# Reviewing a minibinder against a bacterial GntR-family regulator

The surface this binder covers is mostly helical, with nonpolar patches bordered by loops and charged side chains. It belongs to a bacterial DNA-binding transcriptional regulator of the GntR family, and the binder is a 78-residue, two-helix miniprotein. All structures and binding effects here come from computation rather than measurement.

Target sequence: MTGAAAARPRGAGSHGSAPETVREALRVSISSGELAPGSQLRQDELAERFGTSRIPVREALRQLEAEGFVTFLPNRGAVVSDLSIDEVIELLEIRIALECHALRLAIPAMGESDLEEAKAILQSYDEEPDPAKWGTFNWKFHEMLYIPCNRPRLLSMIEANYGHVSRFTRTLVSRAAGKERPQREHYHLLELCRDGQIEKAVRLLREHIVETQKTLRSAQRHAARDLGSGG

Starting binder: METEDERELREFREAAAEYVSFAARMKQAIRQVEERLARSGGEGAEELQQELEQLQDQLRQANHEFLTYLAEYMDRRQ

Folding the sequences together gives this model.
Amino acid sequence: MTGAAAARPRGAGSHGSAPETVREALRVSISSGELAPGSQLRQDELAERFGTSRIPVREALRQLEAEGFVTFLPNRGAVVSDLSIDEVIELLEIRIALECHALRLAIPAMGESDLEEAKAILQSYDEEPDPAKWGTFNWKFHEMLYIPCNRPRLLSMIEANYGHVSRFTRTLVSRAAGKERPQREHYHLLELCRDGQIEKAVRLLREHIVETQKTLRSAQRHAARDLGSGG
Amino acid sequence: METEDERELREFREAAAEYVSFAARMKQAIRQVEERLARSGGEGAEELQQELEQLQDQLRQANHEFLTYLAEYMDRRQ
């Protein structure tokens, strides 16, 4: 190694996974809302911020594009993505398919300990006064119901799919009107699982998601009619 | 008397209808500008490009506002 003004990239040699480090930091900043949708992600500014060259930054941005967090636009470069309504509808369709299947597989495999763990999560949720934490308990409960399906790839896909829409809730901590309705439905769902009522449990699980989808689709159909009629 | 849940669903339906209608009109306007830009021989292309960017920015901002609202709505009802 001559070490002169050599072309050897320092960033690639000093951390081993510079693109992964940049990718994760940006993903967290996007998910927290620090980097707002539409914000321009300039490679030179990011390289300076992370103390690395533009190459690992560009690689990280392309990985984030593949994950749906970044969009490359002509003449504007990389920007923080939003989702279209069509993309949200598809994500909800995928969510229904994966989670309903996981629940069908999980219910026959649930033991008493699985049911007691899920119940304990609901009880902790009941006692949690901070609304900012309620979404975490809500997800933990649903995930706990799926674990007995014993399908690691399916569970991984469910987690990945859930993350795309939920990232927006992190930037707006709302004062929820209450957790009474979701908790009533959670306890009802748990009892259906305990009683082995597979199809009733699956229907309850998907009801809220389907309601949201129907509302979005109805709005799209109405808009299409208005444009087609010239109206 | 309307419950809080019924009010939130009604408000969500209204917001969704307004956003989707607006988005559809903006996408149509964007397509029309894109067609005119593709036929441009250079004269007026800069003005069309500025119009295109403005429309795209308006759509992007509306989409972000609606997705933020949608995420909050779904979080509260789960």

Each candidate is compared with the baseline, the best design so far, which at first is the starting binder. Changes always refer to binder residues.

## R13Q + Y19H + D57I

This candidate is predicted to weaken binding, and the model cannot place it reliably. In the baseline's first helix, R13 rests against target T215 and Y19 against target I85, while D57 in the second helix has no lasting partner. Smaller side chains at 13 and 19 may cover the target less well. The starting binder stays.

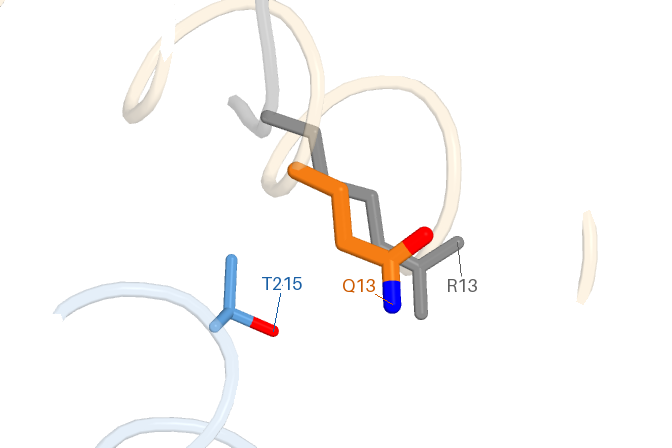
R13Q beside target T215, with the old side chain gray, the new one orange and target residues blue. These views use one predicted model apiece and draw its polar contacts as dashes; the discussion ignores those that don't recur across predictions.

## S21Y + D75T

Computed binding goes down with this pair, which is dropped. Binder S21 only grazes target A223, and binder D75 lightly brushes target G135 and T169. No dependable complex emerges, and such faint original contacts do not explain why.

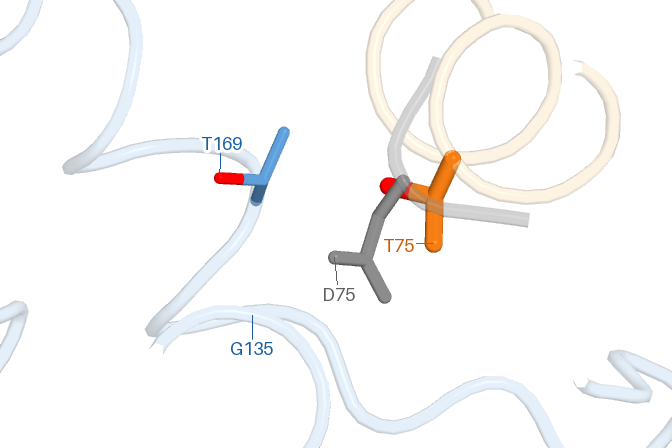
D75T with target G135 and T169.

## Q50R + Q78F

Together, these changes are expected to help. Position 50 stays off the interface, so the gain probably comes from the binder's last residue. Q78 hydrogen-bonds to target N138 and H186 and lies against H208. F78 keeps H208 and adds target H142, E185, H186, L189, L204 and L205, while its backbone hydrogen-bonds to N138, H142 and H186.

An aromatic ring plausibly suits this pocket of leucines and histidines, with the backbone satisfying the polar groups. Binder R77 also gains a backbone hydrogen bond to target R181, though binder F12 loses target L216. Both changes enter the baseline.

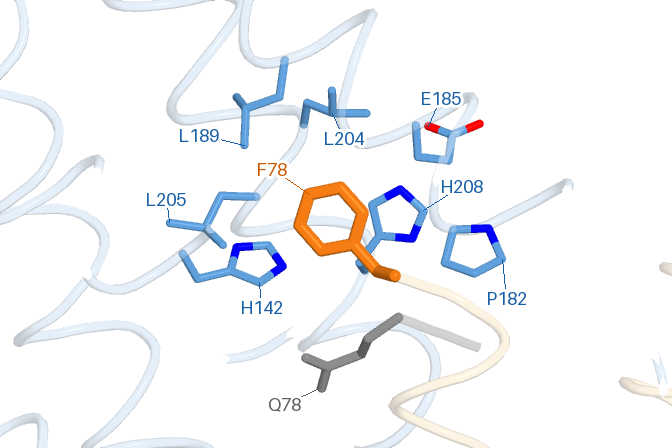
Q78F among target H142, E185, L189, L204, L205 and H208.

## Q28R + R77N

By the model, this candidate is less likely to bind. Position 28 skims target L227 either way. N77 hydrogen-bonds to target R181 and removes a like-charge pairing with it, but gives up R77's salt bridge to target E211. Binder R13 picks up that bridge, yet binder F78 loses its backbone bond to target H186. The disturbed tail may explain the result, and the baseline stands.

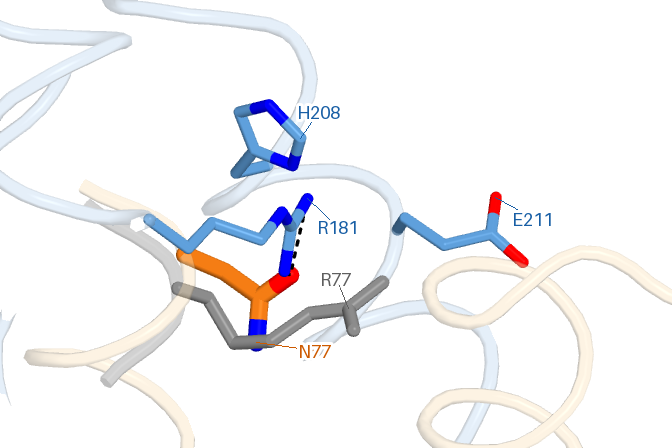
R77N near target R181, H208 and E211.

## Q28Y + H64Y + T68E

These changes are expected to hurt. Y28 loses the faint contact with target L227, but Y64 adds target A36 to the histidine's contacts with P37 and F168, and E68 hydrogen-bonds to target T171. The mostly added contacts do not account for the decline, and none of the changes is kept.

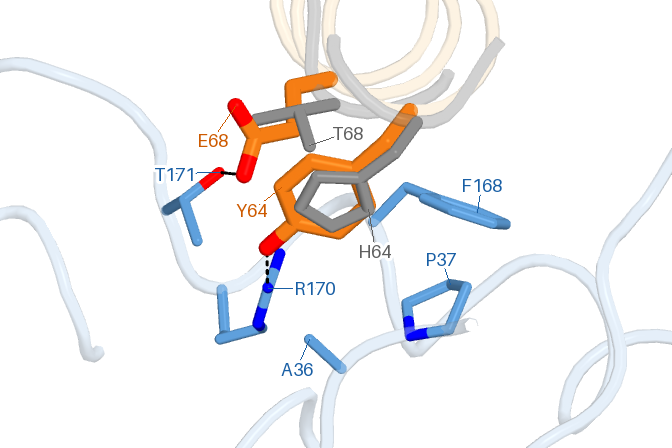
H64Y + T68E with target A36, P37, F168, R170 and T171.

## E4F + A16I + N63V

Computed binding falls sharply, leaving no trustworthy arrangement and nothing to carry forward. Binder E4 is marginal, near target A177. Binder A16 sits just within reach of target T215, L216 and A219, where isoleucine may be too bulky. Valine at 63 cannot reproduce asparagine's side-chain hydrogen bond to the backbone of target L83.

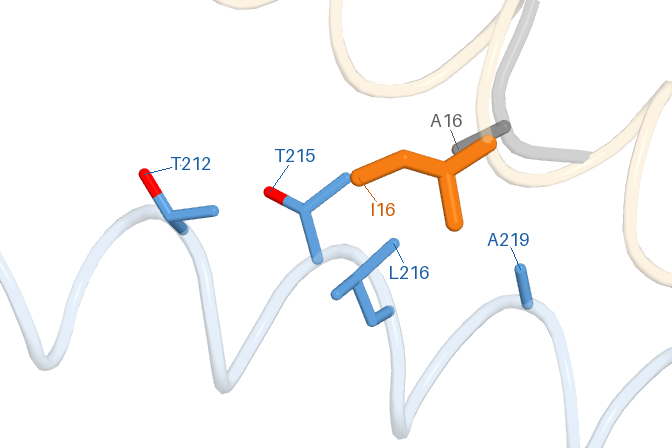
A16I laid onto the baseline's pose, beside target T212, T215, L216 and A219.

## D5K + L67A

The model rates this pair much less likely to bind and finds no convincing placement. Binder D5 forms salt bridges with target R181 and R184, which lysine would repel. Binder L67 nestles against target L83 and F168, where alanine would probably leave a gap. Either could be costly, and both are discarded.

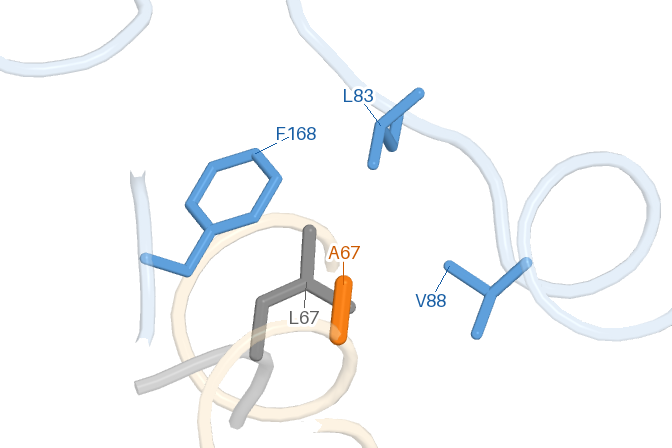
L67A next to target L83, V88 and F168.

## E53F + L67M + A71Q

This combination is predicted to strengthen binding. M67 retains leucine's contacts with target L83 and F168 and extends to S84, I85 and V88. Q71 adds target V165 to alanine's F168 and T169. Position 53 has no consistent partner before or after. Longer, flexible side chains seem to fill this largely nonpolar patch better, although their contributions cannot be separated. All three join the baseline.

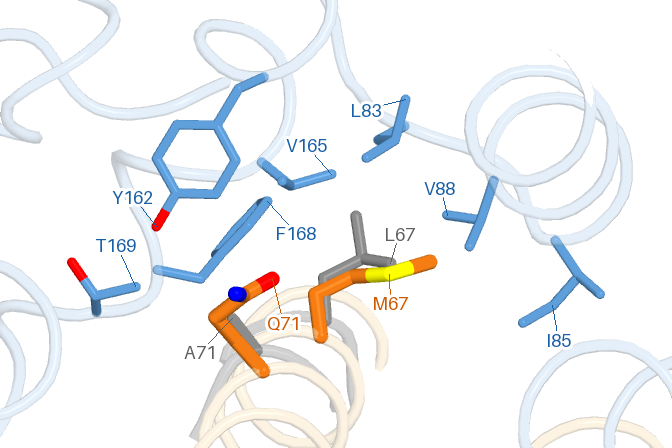
L67M + A71Q against target L83, I85, V88, V165, F168 and T169.

## F12H + D75Y

These changes are expected to hurt badly, and the complex becomes uncertain. Binder F12 lies across target T212 and T215, where histidine would offer a smaller, more polar ring. Binder D75 now touches target N138 and bonds to it through the backbone, an arrangement a bulky tyrosine could disturb. The baseline is unchanged.

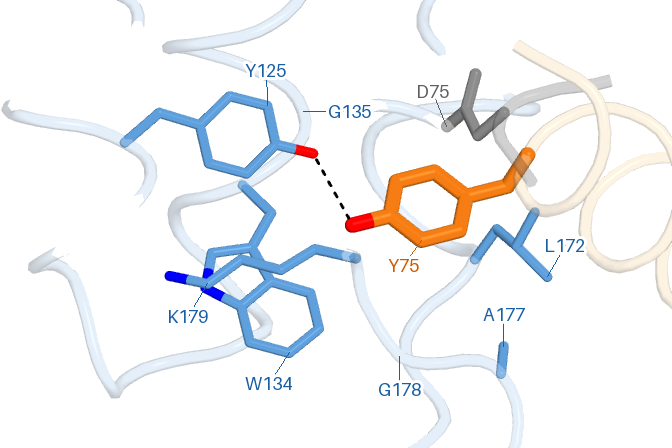
D75Y near target Y125, W134, G135, L172 and A177.

## T68S + R77H

Predicted binding is far weaker here, with no reliable docking. Binder T68 only brushes target F168 and T171. Binder R77 leans on target R181 and pairs with E211, a salt bridge that a shorter, mostly neutral histidine is unlikely to preserve. Neither change survives.

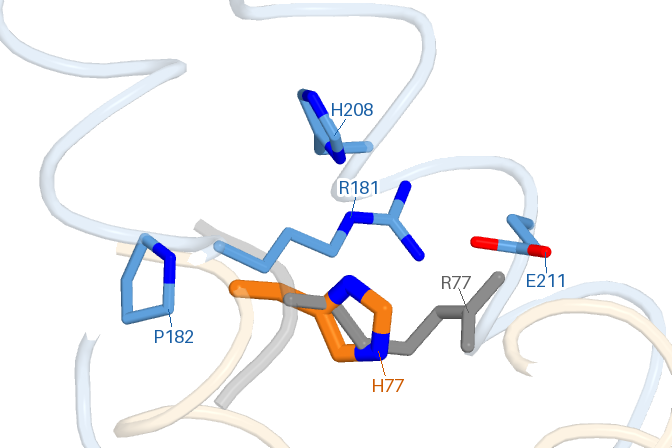
R77H laid onto the baseline's pose, near target R181, H208 and E211.

## E4V + L70R + R77N

Computed binding drops steeply, and this candidate is set aside without a credible pose. Binder E4 has little contact to lose, but L70 sits against target V88, so arginine would push a charge into nonpolar surroundings. R77N appeared earlier in a milder decline, suggesting that its companions add to the damage.

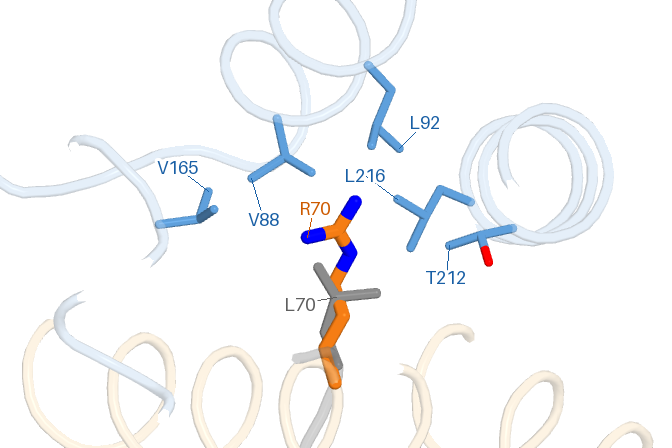
L70R laid onto the baseline's pose, among target V88, L92, V165, T212 and L216.

## L9M + R60Y

By the model, binding becomes much less likely, so the baseline holds. Binder L9 makes only glancing contact with target E211 and T215. Tyrosine at 60 would relieve the like-charge pairing between binder R60 and target R76, yet no well-defined complex forms. The contacts leave this unexplained.

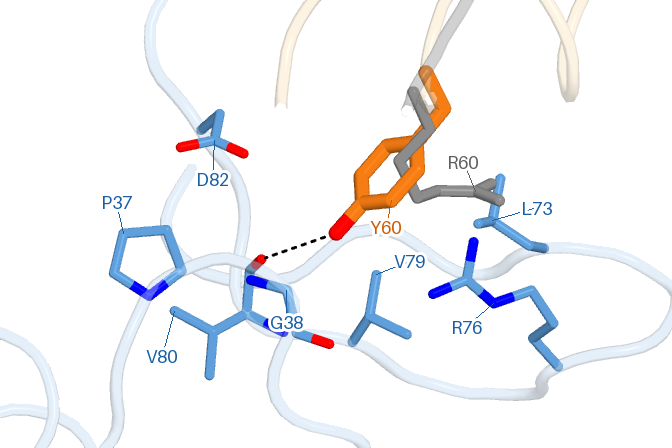
R60Y with target P37, G38, L73, R76 and D82.

## F12T + Y73N + R77K

This set is predicted to weaken binding greatly, and its placement is unresolved. Threonine removes binder F12's ring from target T212 and T215, while asparagine shrinks binder Y73, which just reaches T212. Lysine keeps the charge at 77 but not arginine's shape. Both replacements of F12 accompany large losses, hinting that its ring matters. Nothing is retained.

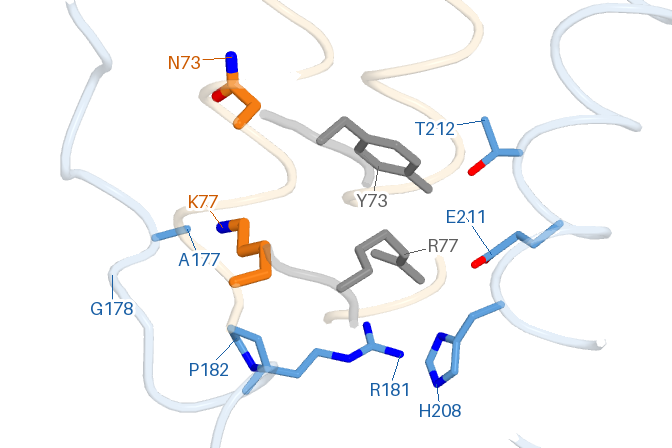
Y73N + R77K laid onto the baseline's pose, near target R181, H208, E211 and T212.

## L9M + M74Q + R77S

Computed binding declines, and the candidate is dropped. M9 has no regular target contact. Q74 hydrogen-bonds to target R95, H208 and T212 but loses methionine's contact with L92. S77 bonds to target H208 in place of the E211 salt bridge, and binder F78 loses target E185. The new hydrogen bonds apparently fail to repay the lost nonpolar and ionic contacts.

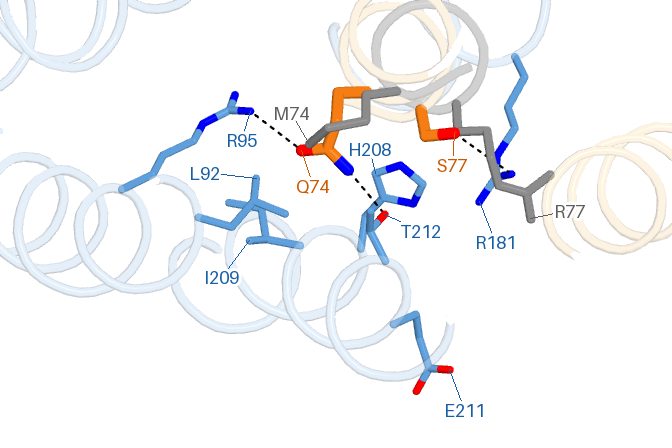
M74Q + R77S with target L92, R95, R181, H208, E211 and T212.

## R13H + A16V + R76I

The model expects these changes to hurt severely. H13 adds a hydrogen bond to target T215, V16 presses against target T215, L216 and A219, and binder position 76 trades target A177 for P182. Binder E72 loses target V173. These contacts do not explain so large a loss, though enlarging A16 has again coincided with one. The baseline remains.

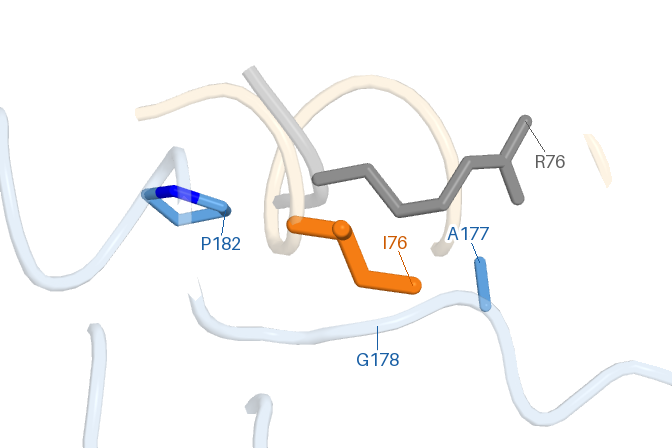
Binder R76I beside target A177, G178 and P182.

## A23E + R60F + T68A

This candidate is more likely to bind, by the model. Unlike alanine, E23 reaches target S84 and I85 and hydrogen-bonds to the I85 backbone. F60 exchanges the like-charge pairing with target R76 for contacts with P37, G38, L73 and D82. Target R76 now meets binder F53 and forms a salt bridge with binder D57. A68 remains peripheral.

Since tyrosine at 60 fared poorly, removing the charge and adding a ring is not enough by itself; the hydroxyl or the accompanying changes may make the difference. All three changes are carried forward.

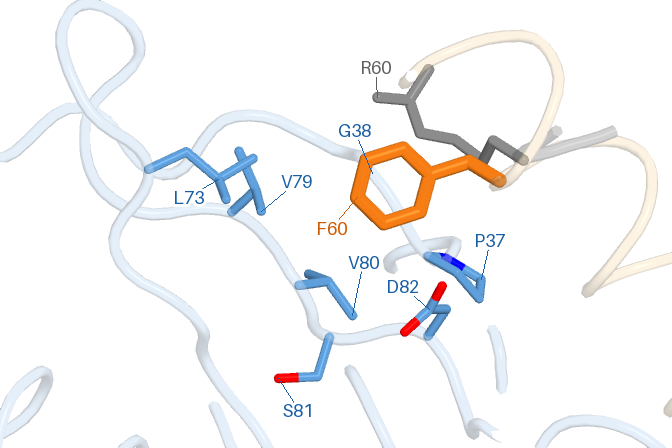
R60F against target P37, G38, L73, V79, V80 and D82.

## The resulting design

The best design overall carries A23E + Q50R + E53F + R60F + L67M + T68A + A71Q + Q78F. Its computed binding is far better than the starting binder's, and its interface is modelled with confidence.

Final binder: METEDERELREFREAAAEYVSFEARMKQAIRQVEERLARSGGEGAEELQRELFQLQDQLFQANHEFMAYLQEYMDRRF

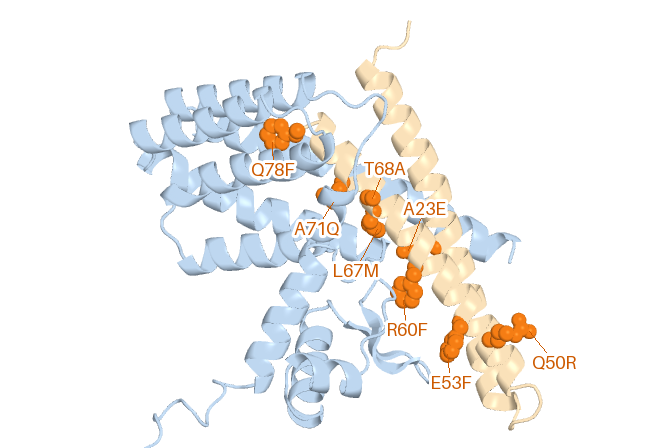
The final complex, with the target pale blue, the binder pale orange and side chains that differ from the start as orange spheres.

## What this target wants

Every candidate combines changes, so preferences at single positions are inferences. The predictions favor an aromatic residue at binder position 78, in the pocket around target L189, L204, L205 and H208. They also favor nonpolar coverage along the second helix: F60 by target P37 and L73, M67 on target L83, V88 and F168, L70 on target V88, and M74 on target L92. Binder Q71 reaches target V165, while binder F12 and Y19 cover target T212, T215 and I85.

Around this core, the model favors binder D5 and D57 opposite target R181 and R76, and binder E23 and N63 bonding to the target's backbone. Arginine appears preferable at 77, since every candidate replacing it does worse.

The predictions argue against enlarging binder A16, shrinking positions 12 or 67, putting positive charge at 5 or 70, and trading nonpolar contact at 74 for hydrogen bonds.